# A nanobody against an Asgard ubiquitin-like domain

How can a binder cover exposed hydrophobic side chains while satisfying the polar groups around them? That is the problem at this site on a ubiquitin-like domain-containing protein from the Asgard group, where isoleucine, valine and tyrosine on the strands are bordered by loops carrying arginine and glutamine. All structures and outcomes here are computed rather than measured, so the predicted effects on binding may be mistaken.

Target sequence: MIVKIVSAIGGEVLEFDVSEDTEIETLKSQVAKKKRVPASTLILVYRGQQLEDGTTLGKAGVQPYDKLYLVTRTEGG

Starting nanobody: QVQLVESGGGLVQAGDSLRLSCAASGLTDSIEIMGWFRQAPGREREFVASIRLGDDRTYGTDSVKGRFAISRDNAKNTMYLQMNSLKPEDTAVYYCAAFDFSGRGPPKAYWGQGTQVTVSS

Predicted structure:
């Protein structure tokens, strides 16, 4: 399934092809690699709540094409 | 402890302006980003605007771009959302958020209790 990562600063939108079994930590690592920042500096916000490690996208209720808002301490530019 | 208190909501008419305030206490140097989210009845909470506290760089979502402006007053630890040219679709509970990157644990989001904005036609 496709999910949209929307940066809270700068407005960049990235798309990732993931599954409902994808762990939050795994998605954070993929985003961190693309943004060239440490995964430990990312917050993902879904439906007004922070997504925490230790669960999956499916367990968090993420649907195809949903937006996840990215907040990071070191966003570019 | 981080505490966020929104104010300035109310009932206004389409085309009016309104300024929301978020009074923050307990902020530390590791709170680096603040922002506004909103939740309309029967809809999911969505991002509205954000500000990076180190350099005041801002971003607003497309639906509010050019109409809403986020700002802050360092001396008062207060963040503002200036809302101009309000539309009925802007009706929502508006929530202030602060994002902590302390490094002594996972990053943490803090939320206020929300303030109601109602825009009638």
């Amino acid at each position: 399934m496709i999910v949209k990562i929307v940066s809270a600063i700068g407005g960049e939108v990235l798309e990732f092809d993931v599954s409902e079994d994808t762990e939050i930590e795994t998605l954070k690592s993929q985003v961190a690699k693309k943004k060239r920042v440490p995964a430990s500096t990312l917050i993902l916000v879904y439906r007004g709540q922070q997504l925490e490690d230790g669960t999956t996208l499916g367990k968090a209720g993420v649907q195809p094409y949903d937006k996840l808002y990215l907040v990071t301490r070191t966003e570019g530019g | 402890q981080v505490q966020l208190v929104e104010s300035g909501g109310g009932l206004v008419q389409a085309g009016d302006s309104l300024r929301l305030s978020c009074a923050a206490s307990g902020l530390t140097d590791s709170i680096e980003i603040m922002g506004w989210f909103r939740q309309a009845p029967g809809r999911e909470r969505e991002f509205v605007a954000s500000i990076r506290l180190g350099d005041d760089r801002t971003y607003g979502t497309d639906s509010v771009k050019g109409r809403f402006a986020i700002s802050r007053d360092n001396a008062k630890n207060t963040m503002y959302l200036q809302m101009n040219s309000l539309k009925p679709e802007d009706t929502a509970v508006y929530y202030c958020a602060a994002f902590d990157f302390s490094g002594r644990g996972p990053p943490k989001a803090y939320w206020g209790q929300g303030t109601q904005v109602t825009v009638s036609s």

Residues are numbered sequentially along each chain, without an antibody numbering scheme. Every substitution is in the binder, and each variant is made from and compared with the current lead, initially the starting nanobody.

## CDR3 and the contacts around it

Q: What happens when CDR3 takes both F101Q and P107S?

A: Predicted binding is weaker. In the lead, Phe101 rests against the target's Thr41, Ile43, Val71, Thr72 and Arg73, while Pro107 covers Ser40, Thr41 and Ile43 and makes a backbone hydrogen bond to Gln50. The variant cannot be placed reliably. Trading two nonpolar rings for polar side chains plausibly leaves this patch poorly covered.

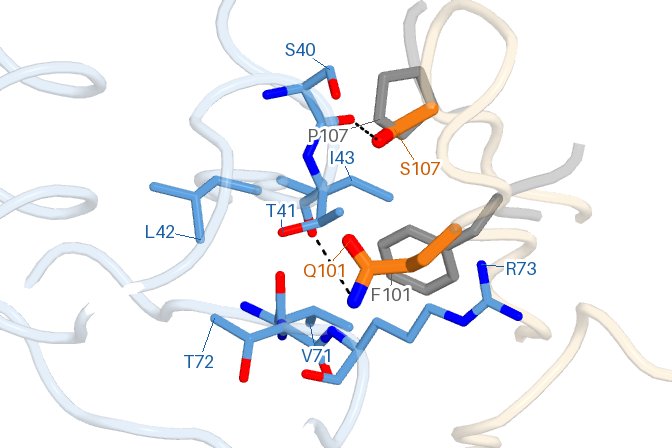
F101Q and P107S near the target's Thr41, Ile43 and Val71, with old side chains gray, new ones orange and target residues blue. Only one of the repeated predictions is pictured each time, with dashes for its possible hydrogen bonds; some don't hold up in repeat predictions, and the text doesn't count them.

Q: How does Y59D in CDR2 fare together with P107D?

A: The variant is predicted to bind worse. Tyr59 ordinarily lies along the target's Ala8 to Gly11 stretch, and Pro107 meets Ile43. No dependable pose emerges for the aspartates, whose charges may be costly to bury at either spot.

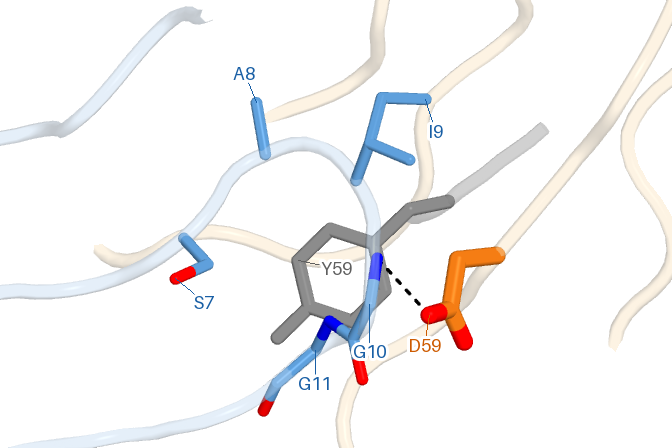
Y59D beside target residues Ser7 to Gly11.

Q: What about E32R in CDR1 with P107L?

A: The modelled interface deteriorates, and the binder's placement becomes uncertain. Glu32 forms a salt bridge with the target's Arg73, which arginine would replace with like charges. Leucine also lacks proline's backbone constraint, so either substitution could be responsible.

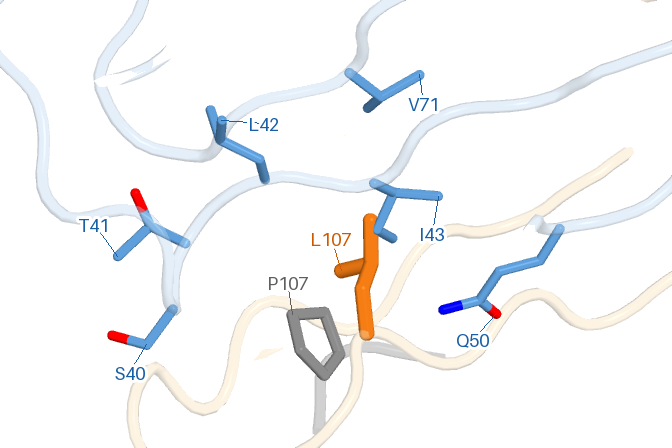
P107L near the target's Ser40, Thr41, Ile43 and Gln50, with the variant laid onto the earlier design's pose.

Q: Where does Y59T with K108L in CDR3 leave the design?

A: It is inferior by the score, with no trustworthy pose. Lys108 only grazes the target's Ile43 and Gln50, whereas Tyr59 spans the Ala8 to Gly11 stretch. Threonine may suit that stretch poorly, although the lysine's loss could also matter.

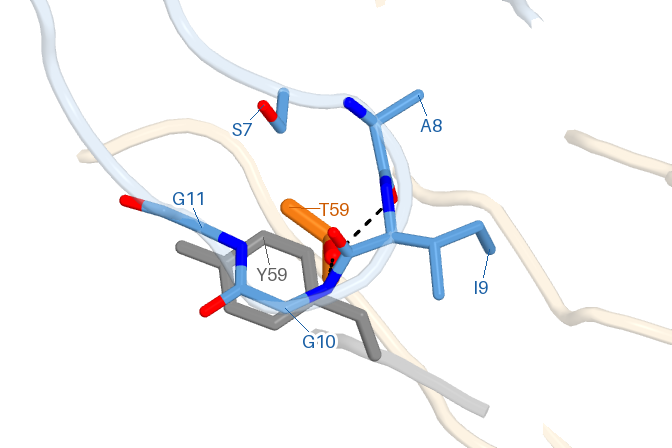
Y59T alongside the target's Ser7 to Gly11.

Q: What comes of pairing Y59N with F101L?

A: Predicted binding is about the same, so the lead stays. Asn59 covers less than tyrosine, but still touches the target's Ile9 and hydrogen-bonds to the Ala8 backbone. Leu101 keeps phenylalanine's partners and adds Leu42. The binder's Pro107 also reaches Leu42, and its Ser102 gains a backbone hydrogen bond to Arg73. Neither position seems to require an aromatic ring, though gains and losses may cancel.

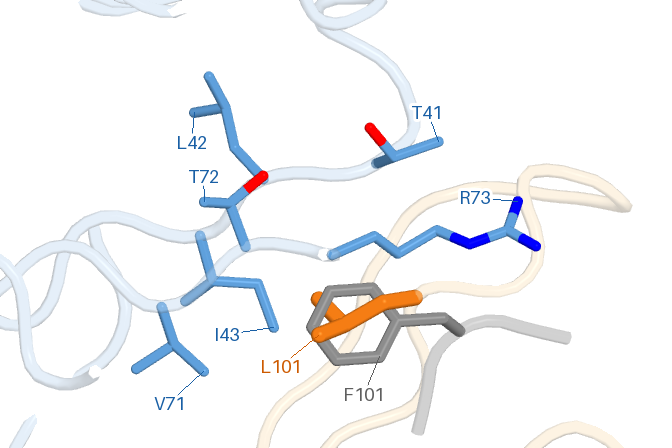
F101L among the target's Thr41 to Ile43 and Val71 to Arg73.

## Around the target's Ala8, Ile9 and Val71

Q: What does I33L in CDR1 do on its own?

A: It is predicted to bind worse. Ile33 sits against the target's Val71, and with leucine the complex has no convincing arrangement. The two side chains are equal in size and similarly hydrophobic, which suggests that isoleucine's branching near the backbone matters for the fit or the loop's shape.

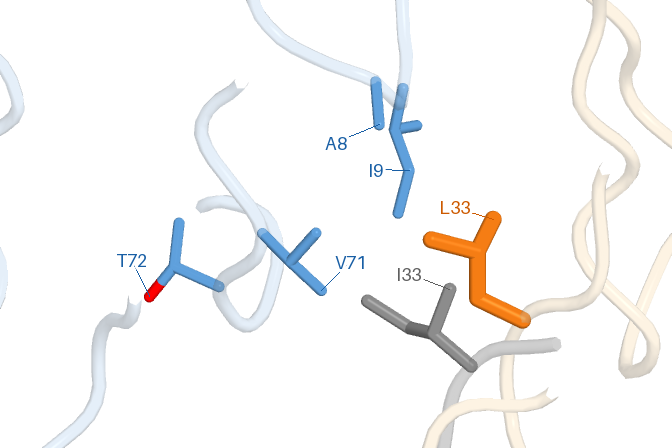
I33L near the target's Ala8, Ile9, Val71 and Thr72.

Q: How does Y59F combined with P107A compare?

A: The score is essentially unchanged, and the lead is retained. Phe59 loses the target's Ala8 but keeps Ile9, Gly10 and Gly11. Ala107 still touches Thr41 and Ile43, preserves the bond to Gln50 and forms a backbone-to-backbone hydrogen bond with Ser40. Unlike proline, alanine has a backbone NH to donate, which may offset its smaller surface.

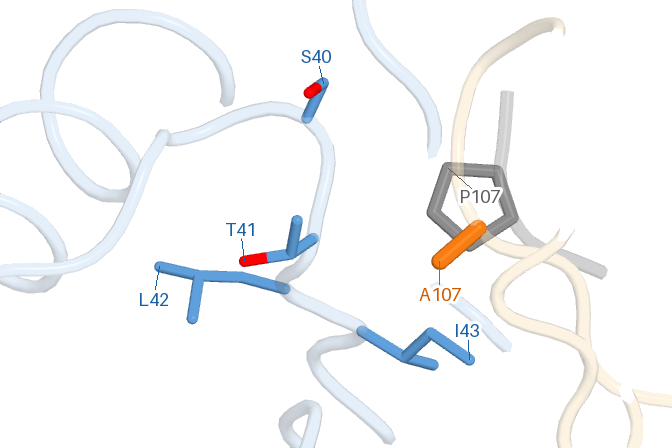
P107A next to target residues Ser40 to Ile43.

Q: What follows from S50E in CDR2 plus A109Y in CDR3?

A: Predicted binding is weaker. Ser50 nestles against the target's Ala8 and hydrogen-bonds to its backbone, while Ala109 bonds to Gln50 through its own backbone. Both replacements are much larger, so crowding is possible, but the pose is too uncertain to locate it.

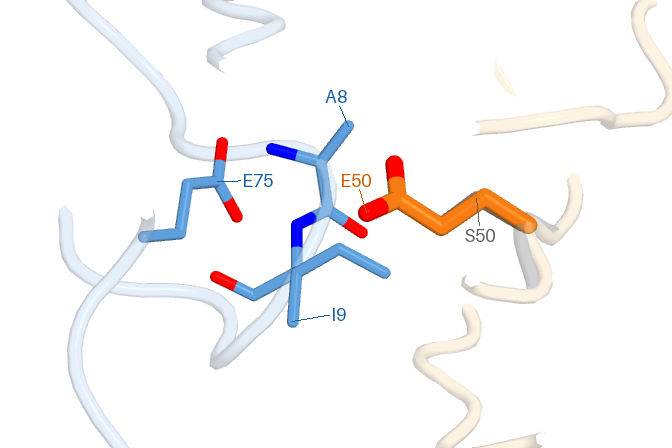
S50E near the target's Ala8, Ile9 and Glu75, with the variant laid onto the earlier design's pose.

Q: And I33M together with S50K?

A: The modelled interface deteriorates, leaving no credible pose. Methionine alters the shape presented to the target's Val71, and lysine replaces the serine bonded to Ala8. Both charges at binder position 50 now appear in poorer variants, hinting at limited room, though neither is tested alone.

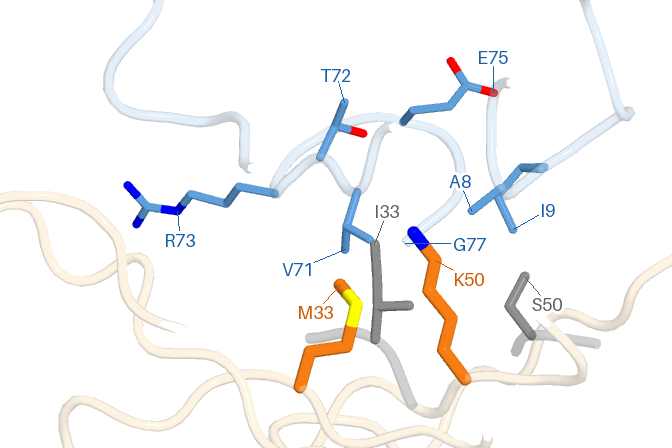
S50K and I33M near the target's Ala8, Ile9, Val71, Arg73 and Glu75.

## The patch between the target's Thr41 and Arg73

Q: What is the effect of F101W alone?

A: Predicted binding is stronger, and this variant becomes the current lead. Trp101 keeps phenylalanine's contacts with the target's Thr41, Ile43, Val71, Thr72 and Arg73 and adds a hydrogen bond to the Thr41 backbone. The indole seems to suit this patch by offering a broad nonpolar face and an NH donor together.

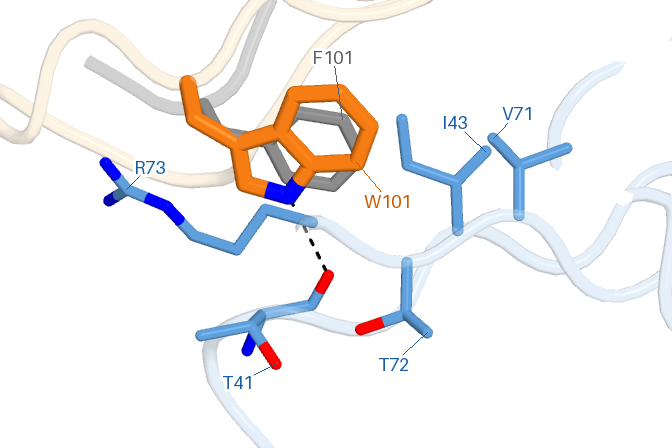
F101W against the target's Thr41, Ile43, Val71, Thr72 and Arg73.

Q: How does the lead respond to E32D and W101E?

A: It is predicted to bind far worse, and its placement is unresolved. Glutamate removes the indole and brings charge toward the target's Ile43 and Val71, probably a heavy cost. The shorter Asp32 might also struggle to maintain the salt bridge to Arg73.

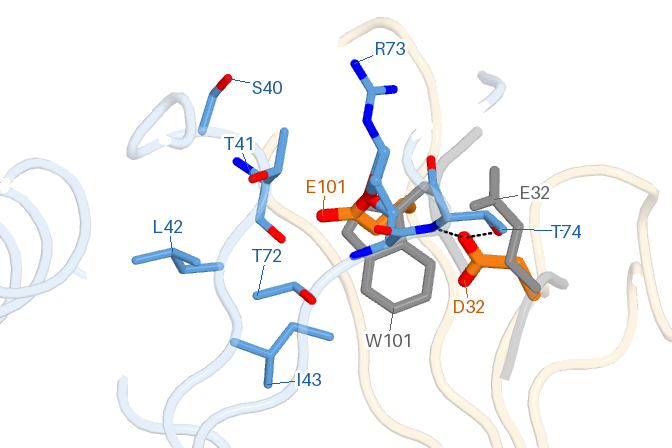
W101E and E32D near the target's Ser40 to Ile43 and Thr72 to Thr74.

Q: What if G54D in CDR2 accompanies W101F?

A: The variant is inferior by the score. Gly54 has no lasting target contact, and Asp54 merely brushes Thr74. Phe101 retains tryptophan's packing partners but loses the hydrogen bond to the target's Thr41. That fits the earlier comparison of these two rings, although the aspartate may contribute.

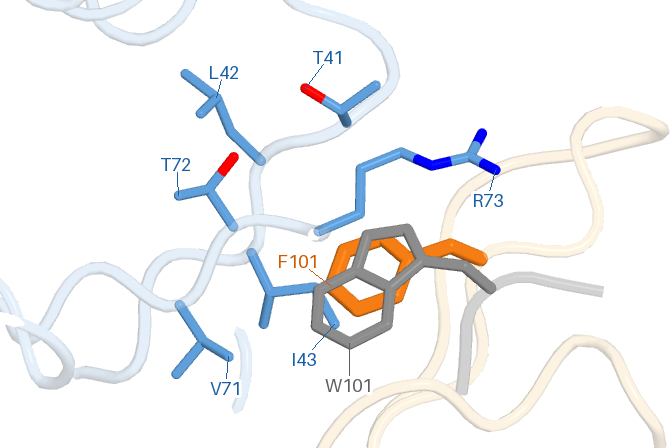
W101F beside the target's Thr41 to Ile43 and Val71 to Arg73.

Q: What results from R52I in CDR2 with P107L?

A: Predicted binding is much weaker. In this lead, Arg52 leans on the target's Thr74, and Pro107 on Ser40, Thr41 and Ile43. No reliable pose shows what replaces those contacts. Leucine may be too bulky at 107, but it always comes with another substitution.

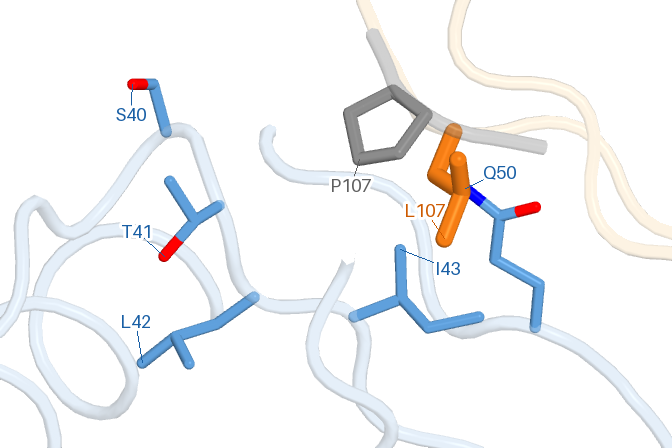
P107L near the target's Ser40 to Ile43 and Gln50.

## The rim of the interface

Q: How do R57T in CDR2 and A109V perform together?

A: The modelled interface improves, and both pass into the current lead. Neither Arg57 in the preceding lead nor Thr57 touches the target steadily. Val109 keeps alanine's backbone bond to the target's Gln50 and now packs against that residue. The binder's Trp111 gains a hydrogen bond to the Gly48 backbone, while Arg52 loses Thr74. Valine's modest extra bulk may help, but its share is not isolated.

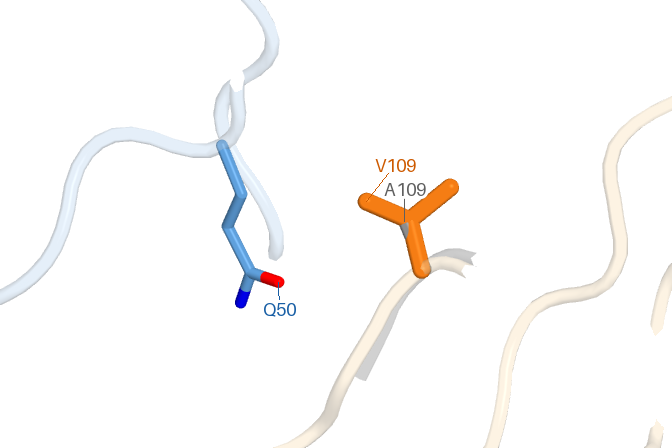
A109V beside the target's Gln50.

Q: What about I31V in CDR1 with G103P in CDR3?

A: The variant is superior by the score and takes over as the current lead. Neither position holds a steady target contact before or after, so contacts do not explain the gain. Proline might stiffen CDR3 in a useful shape, but that is conjecture.

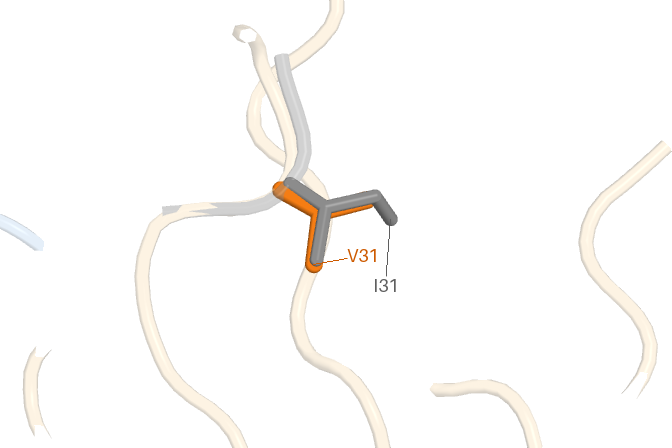
I31V, with no target residue close enough to be drawn.

Q: How does E32I fare alongside R52K?

A: Predicted binding is much the same, and neither substitution is kept. Ile32 gives up the salt bridge but still lies against the target's Arg73. Lys52 settles onto Ile9, where arginine only skims Ile9, Arg73 and Glu75. The salt bridge thus appears dispensable, at least in this pairing.

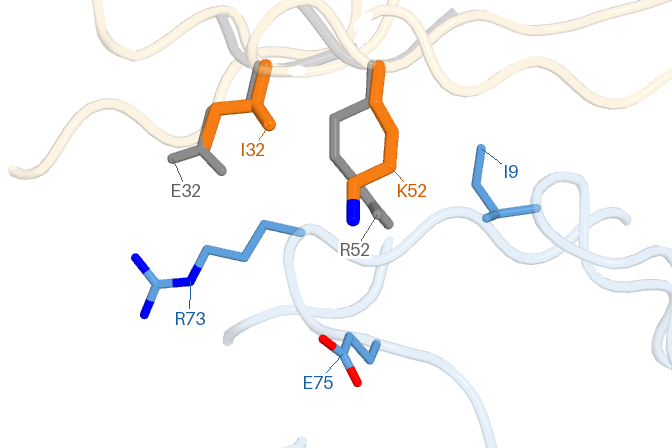
R52K and E32I near the target's Ile9, Arg73 and Glu75.

## What this target wants

The best design overall carries I31V, R57T, F101W, G103P and A109V. It is predicted to bind far better than the starting nanobody, with moderate confidence in the modelled interface.

Final sequence: QVQLVESGGGLVQAGDSLRLSCAASGLTDSVEIMGWFRQAPGREREFVASIRLGDDTTYGTDSVKGRFAISRDNAKNTMYLQMNSLKPEDTAVYYCAAFDWSPRGPPKVYWGQGTQVTVSS

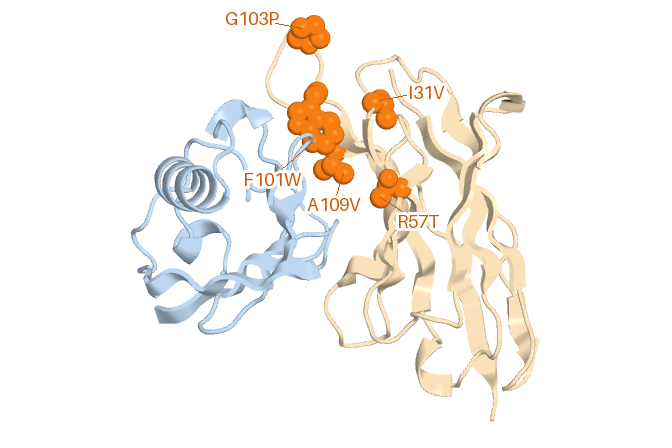
The whole final complex, with the target pale blue, the binder pale orange and side chains that differ from the start as orange spheres.

The predictions favor a nonpolar center over the target's Ile43 and Val71, supplied by the binder's Phe99, Trp101 and Ile33. Tryptophan at 101, which also bonds to the Thr41 backbone, and isoleucine at 33 have the clearest support. Around them, the models favor proline or alanine at binder position 107, valine at 109, serine at 50, and tyrosine, phenylalanine or asparagine at 59. Glu32 pairs with the target's Arg73, although isoleucine can be accommodated there.

The framework completes the interface, though its positions go untested: Phe37 and Phe47 meet the target's Tyr69, Trp111 meets Val45 and Gly48, and Glu44 forms a salt bridge with Arg47 while lying near the like-charged Asp66.

The predictions argue against leucine at binder position 33. More tentatively, since the evidence comes from paired substitutions, they disfavor methionine there, arginine or aspartate at 32, long charged side chains at 50, aspartate or threonine at 59, glutamine or glutamate at 101, polar or bulky residues at 107, and tyrosine at 109.